The starting design was a nanobody (VHH) modelled against an orphan protein from Alteromonadales, possibly a single domain of it.

Target sequence: MKASTIEFTSYSGNQTHIESINYDLDYLKVVVIADSNLRIEVCFHQPIGFRCLDEGDLLEFWASNQITSNWLLQILDSGWLAQESNRAGFLSKDTMLSEYLIKGSNECLNVLSTDKPVISLV

Starting nanobody: EVQLVESGGGLVQPGGSLRLSCAASGFDFSDRHISWVRQAPGKGLEWVATISKSGGSADYVDSVKGRFTISRDNAKKSLYLQMNSLRAEDTAVYYCAKNLFGLGNPDSRGQGTLVTVSS

A model of the two together, with the target as the first chain:
């Protein structure tokens, strides 16, 4: 499984907690607390899909050393997008989708989106 | 205060066996999947194994499948790793991990126990 770090100049560590996930059918807004005090919003405009799972239910992701060091990643192969793209009922595979992974202390969020997220301090 | 204390490491010859233990306190042990991770000299952290909350399911990194067995005792708040058929490549510091991410956080893992496999 290959992944790349999504760069954010204010924080690049792996000590993050997901505080909230809010989806209003237009924007998916994820608030992350980094190092106990830095509050970061990751915003996706009209994502194709997302899931929130316990880290212990994503073991195929953790067999890769590339995923353990950073809180916000783009998954380039072998991830959830690859799994969904193998289903006959997933017609969105005809679009240029990317998979993003936001890592929290217990919860992890995978997001399928055509757009890159907007990341800001809040 | 979250505490995770690993023990049972040592020097062993190739083909030998060791059993690692982890004593946990300060959190709801039975409400979490718990993991072993390891760090070989000069290398990054590698996930080794995870066991489900009940102990009914487990999974392992391919390099240890069939040789290592993870287990837990929720009444004793303890995690175990039985390591058989040890190889030089298994030489590492082994950590009991409450969380797989944020392993620099002192609440996520213990101090580790050293396993050295050498003739």
């Amino acid at each position: 499984m290959k992944a790349s770090t999504i760069e954010f100049t204010s924080y690049s560590g792996n000590q993050t907690h997901i505080e909230s996930i809010n989806y209003d059918l237009d924007y998916l807004k994820v608030v992350v607390i980094a190092d106990s005090n830095l509050r970061i919003e990751v915003c996706f405009h009209q994502p194709i899909g997302f899931r929130c799972l316990d880290e212990g239910d994503l073991l195929e992701f953790w067999a890769s050393n590339q995923i353990t060091s950073n809180w916000l990643l783009q998954i380039l192969d072998s991830g959830w997008l690859a799994q969904e793209s193998n289903r006959a009922g997933f017609l969105s595979k005809d679009t240029m989708l990317s998979e993003y992974l936001i890592k929290g202390s217990n919860e992890c969020l995978n997001v399928l989106s055509t757009d890159k997220p907007v990341i800001s301090l809040v | 205060e979250v505490q995770l204390v690993e023990s049972g490491g040592g020097l062993v010859q190739p083909g030998g066996s060791l059993r690692l233990s982890c004593a946990a306190s300060g959190f709801d042990f039975s409400d979490r999947h718990i993991s072993w991770v390891r760090q070989a000299p000069g290398k990054g952290l590698e996930w080794v194994a995870t066991i489900s909350k009940s102990g009914g399911s487990a999974d392992y990194v391919d390099s240890v499948k069939g040789r290592f067995t993870i287990s837990r005792d929720n009444a004793k708040k303890s995690l175990y790793l039985q390591m058989n058929s040890l190889r030089a490549e298994d030489t590492a510091v082994y950590y009991c991990a409450k969380n797989l991410f944020g392993l620099g956080n002192p609440d996520s893992r213990g101090q580790g126990t050293l396993v050295t496999v050498s003739s």

All structures and binding outcomes here came from computational prediction, and none was measured. Residues are numbered sequentially along each chain, not by an antibody scheme.

In the nanobody's CDR3, Asn99 hydrogen-bonded to target Asn106 and the backbone of target Ser105. Leu100 lay against target Glu55 and Trp62, its backbone bonding to that glutamate, while Phe101 rested on target Lys103. In CDR1, Arg32 hydrogen-bonded to target Asn106 and His33 touched target Gly56. Framework Trp47 covered the target's helical Leu59, Trp62 and Ala63, and Thr50 of CDR2 also met that leucine.

Each trial mutated the parent sequence, meaning the best nanobody up to that point.

## Trial 1: Leu100Arg

Leu100Arg, in CDR3, was predicted to be harmful. The mutant could not be placed reliably on the target. Arginine might seem a natural partner for target Glu55, but the leucine also lay against target Trp62, where a compact hydrophobic side chain probably fitted better.

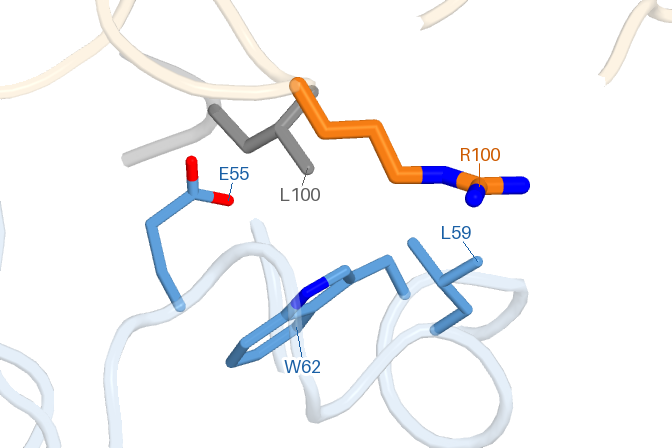
Leu100Arg, with the old side chain in gray, the new one in orange, and target Glu55, Leu59 and Trp62 in blue. Dashes in these pictures mark polar contacts in a single prediction; the text goes by what most predictions agree on, which may be fewer bonds.

## Trial 2: Lys98Asn

The prediction for Lys98Asn was also harmful. This lysine at the base of CDR3 only grazed target Glu55, so direct contact hardly explained why the mutant lacked a dependable binding mode. Its charge or its support of the loop may have mattered.

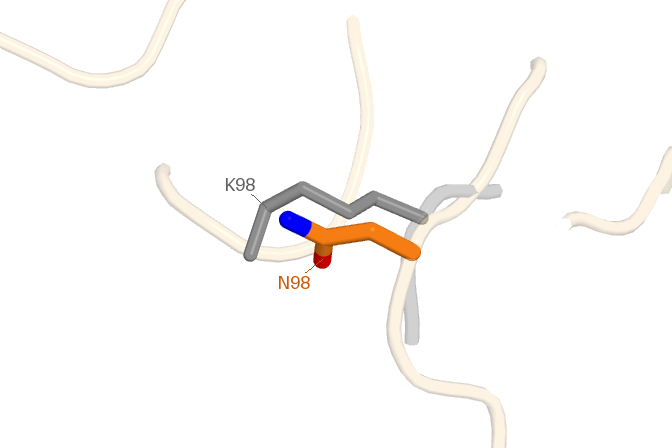
Lys98Asn, with no target residue near enough to be drawn.

## Trial 3: Leu100Gly

Removing a side chain with Leu100Gly was predicted to be harmful, and the starting design remained the parent sequence. No trustworthy complex emerged. Glycine could in principle keep the backbone hydrogen bond to target Glu55, so the likely costs were lost packing against target Glu55 and Trp62 and a floppier loop.

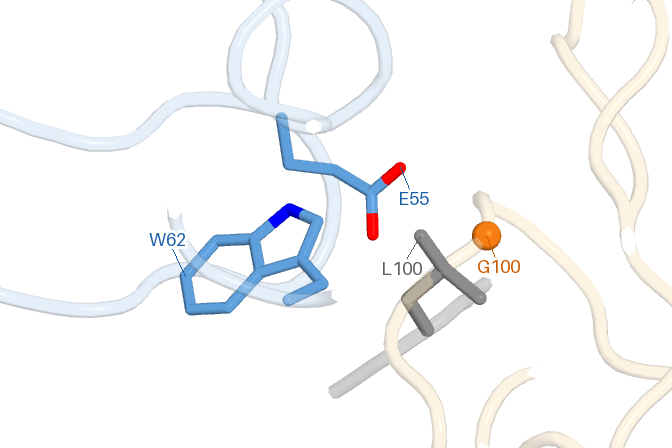
Leu100Gly beside target Glu55 and Trp62.

## Trial 4: Phe101Ala

Phe101Ala was predicted to be very helpful and was carried into the parent sequence. Where phenylalanine had met only target Lys103, alanine kept that contact, reached target Trp62 and made a backbone hydrogen bond to target Glu55. Elsewhere, binder Arg32 gained packing with target Asn106, and framework Val37 and Leu45 settled against target Ile67 and Thr68, respectively. The bulky ring had plausibly kept the nanobody from seating closely.

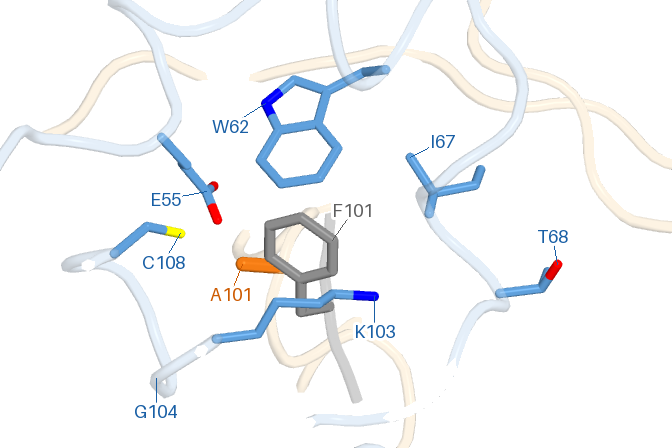
Phe101Ala among target residues including Glu55, Trp62 and Lys103.

## Trial 5: Leu100Tyr

On the new parent sequence, Leu100Tyr was predicted to be very harmful. Leucine by now nestled against target Ile67 as well as Glu55 and Trp62, whereas the tyrosine variant had no convincing placement. With arginine and glycine also disfavored, the site seemed to prefer a medium-sized aliphatic group.

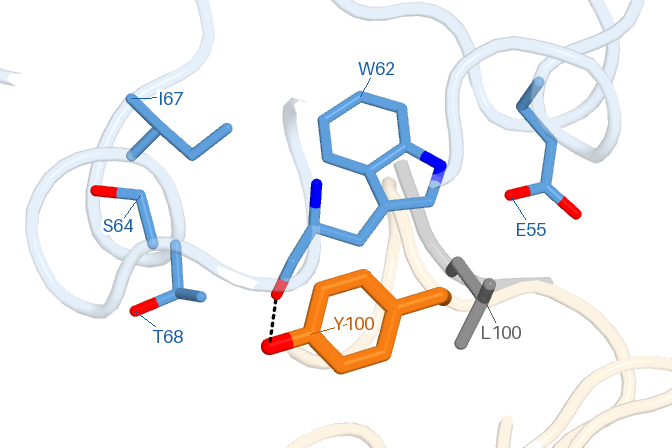
Leu100Tyr near target Glu55, Trp62 and Ile67.

## Trial 6: Ala101Arg

A strongly harmful effect was predicted for Ala101Arg. Alanine had fitted against target Trp62 and Lys103, and with arginine the binding geometry became uncertain. A long side chain probably brought back the crowding, this time with a positive charge beside the target's lysine.

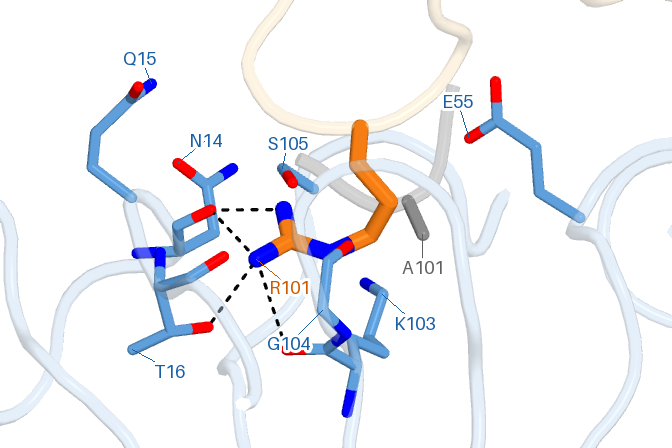
Ala101Arg with target residues including Glu55, Lys103 and Gly104.

## Trial 7: His33Arg

In CDR1, His33Arg was predicted to be harmful. Arginine preserved the contact with target Gly56, lay against target Asp54 and formed salt bridges to target Asp54 and Asp57. Binder Asp59 also reached target Leu59. However, binder Arg32 lost its packing with target Asn106, as did binder Leu100 with target Glu55. Salt bridges carry a cost for stripping water from charges, and these apparently did not make up for the disturbed fit.

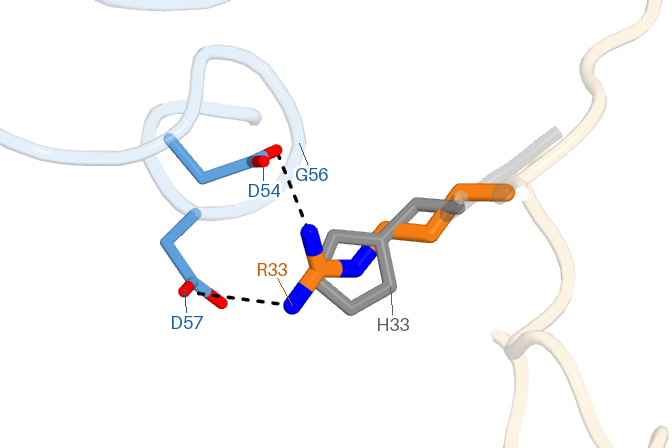
His33Arg facing target Asp54, Gly56 and Asp57.

## Trial 8: His33Gln

His33Gln came out as very harmful in the prediction. Glutamine still touched target Gly56 and added a hydrogen bond to target Asp54, while packing between binder Arg32 and target Asn106 disappeared. These modest changes did not explain so large a penalty, though the histidine ring may have fitted better than either flexible replacement.

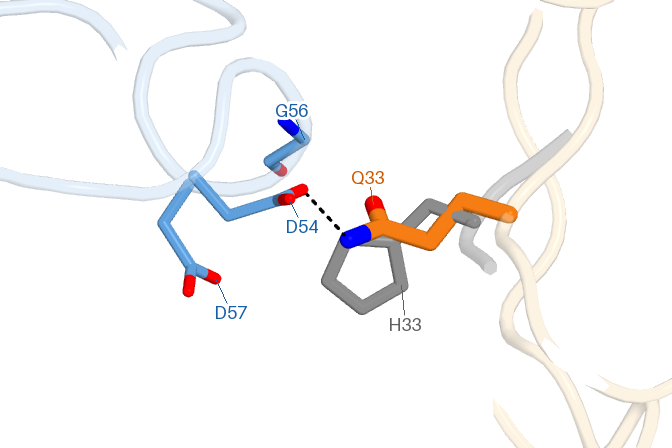
His33Gln alongside target Asp54, Gly56 and Asp57.

## Trial 9: Asn99Leu

Back in CDR3, Asn99Leu was predicted to be strongly harmful. Asparagine's hydrogen bond to the backbone of target Ser105 gave way to simple packing, and binder Arg32 again stopped leaning on target Asn106. Leucine is similar in size but has no polar group, so it may have covered a backbone atom without satisfying it.

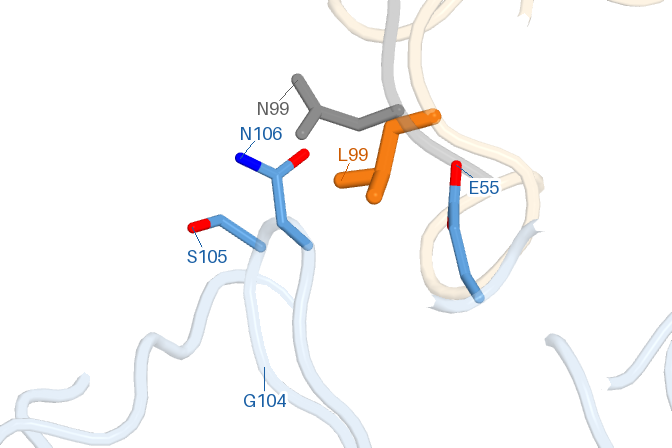
Asn99Leu next to target Ser105 and Asn106.

## Trial 10: Asn105His

The CDR3 mutation Asn105His was predicted to be harmful. Histidine retained the contact with target Gln15 and hydrogen-bonded to the backbone of target Thr16. Meanwhile, binder Arg32 and Leu100 lost their packing against target Asn106 and Glu55, respectively, suggesting that a local gain had cost some fit elsewhere.

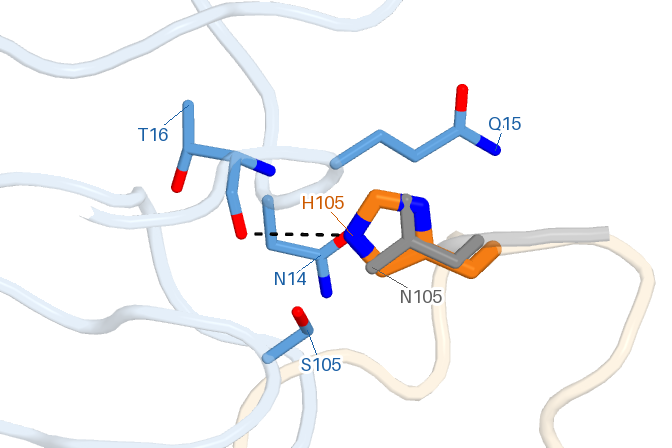
Asn105His by target Gln15 and Thr16.

## Trial 11: Arg32Thr

Shortening a CDR1 side chain with Arg32Thr was predicted to be very harmful. Arginine had both hydrogen-bonded to target Asn106 and lain along it, and the mutant yielded no reliable bound arrangement. Threonine can form hydrogen bonds too, but was probably too short to span the gap.

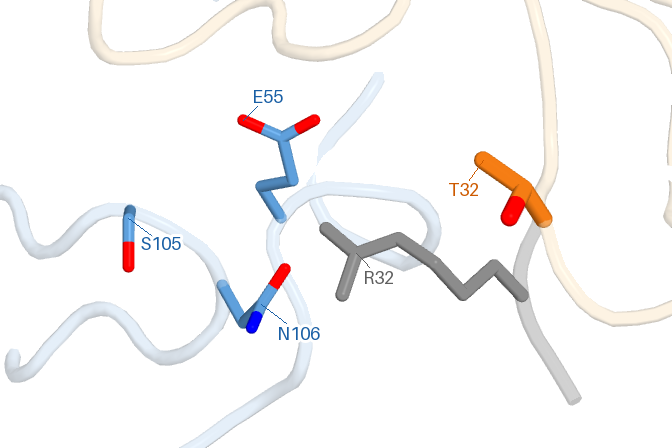
Arg32Thr with target Glu55, Ser105 and Asn106.

## Trial 12: Pro106Leu

For Pro106Leu, late in CDR3, the predicted effect was harmful. Proline had rested on target Gln15, while leucine found no lasting partner. Binder His33 gained a hydrogen bond to target Asp57, and binder Lys53 a salt bridge to target Asp54, but binder Arg32, Val37 and Leu100 lost packing with target Asn106, Ile67 and Glu55, respectively. Proline's rigidity may have held the loop in register.

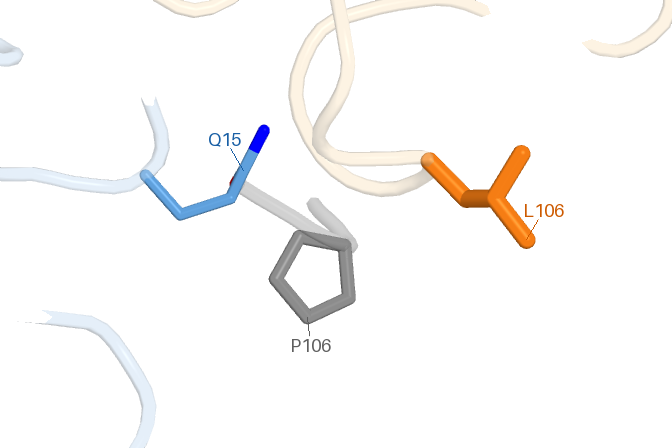
Pro106Leu near target Gln15.

## Trial 13: Thr50Val

Thr50Val, in CDR2, was predicted to be highly harmful. Threonine had contacted target Leu59, and the valine variant could not be positioned with confidence. That contact did not explain the result, since valine has nearly the same shape and should suit a leucine. The hydroxyl perhaps played a structural role within the nanobody.

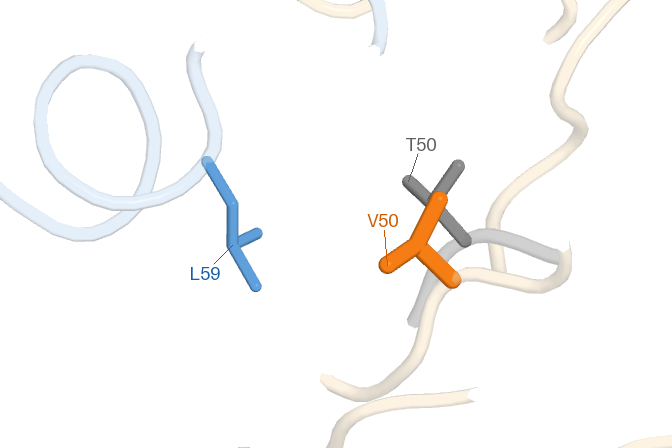
Thr50Val beside target Leu59.

## Trial 14: Gly102His

Adding a side chain to CDR3 with Gly102His was predicted to be harmful. Glycine's backbone had hydrogen-bonded to that of target Gly104, and histidine traded this for contact with target Asn14, Thr16 and Ser105. Binder Gly104 also lost its backbone bond to target Asn14, and binder Val37 and Leu100 their packing with target Ile67 and Glu55, respectively. Glycine probably let the main chains approach more closely.

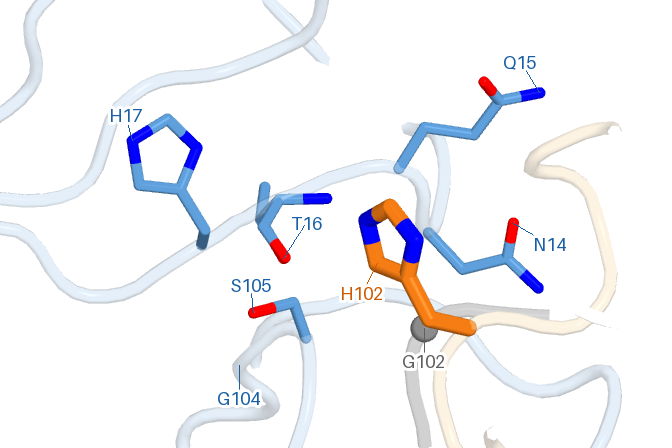
Gly102His amid target Asn14, Thr16, Gly104 and Ser105.

## Trial 15: Leu103Phe

Leu103Phe, also in CDR3, was predicted to be helpful and was kept. Both side chains lay against target Ile67, and the new interactions appeared next door. Binder Gly104 gained a backbone-to-backbone hydrogen bond with target Asn14, and binder Asn105 bonded to the backbone of target Thr16. The larger ring may have nudged the loop into place while preserving the hydrophobic contact.

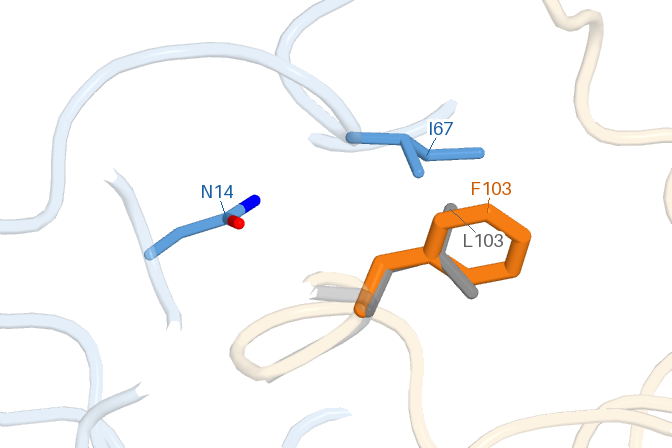
Leu103Phe with target Asn14 and Ile67.

The best design overall combined Phe101Ala and Leu103Phe. It was predicted to be far better than the start, although confidence in its modelled interface was only moderate.

Final nanobody: EVQLVESGGGLVQPGGSLRLSCAASGFDFSDRHISWVRQAPGKGLEWVATISKSGGSADYVDSVKGRFTISRDNAKKSLYLQMNSLRAEDTAVYYCAKNLAGFGNPDSRGQGTLVTVSS

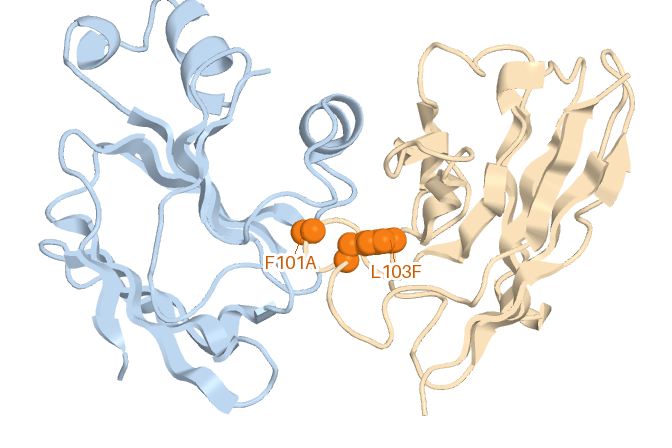
The whole final complex, with the target in pale blue, the binder in pale orange, and the Phe101Ala and Leu103Phe side chains as orange spheres.

Against this target, the predictions favored a closely seated CDR3 whose backbone could hydrogen-bond to target Glu55, Gly104 and Asn14. On the binder, that meant an aliphatic Leu100 against target Trp62 and Ile67, a small Ala101, glycine at 102 and an aromatic Phe103 on target Ile67. The loop also did best with polar Asn99, with Lys98 retained, and with Asn105 and rigid Pro106 beside target Gln15.

Outside CDR3, the predictions favored the binder's long Arg32 reaching target Asn106, its His33 ring on target Gly56 and its hydroxyl-bearing Thr50 by target Leu59. Framework Val37, Leu45 and Trp47 supplied hydrophobic packing, though they were never mutated.

The changes to avoid, by these predictions, were bulk at binder positions 101 and 102, nonpolar lookalikes at 50 and 99, and new salt bridges or hydrogen bonds that came at the expense of existing packing.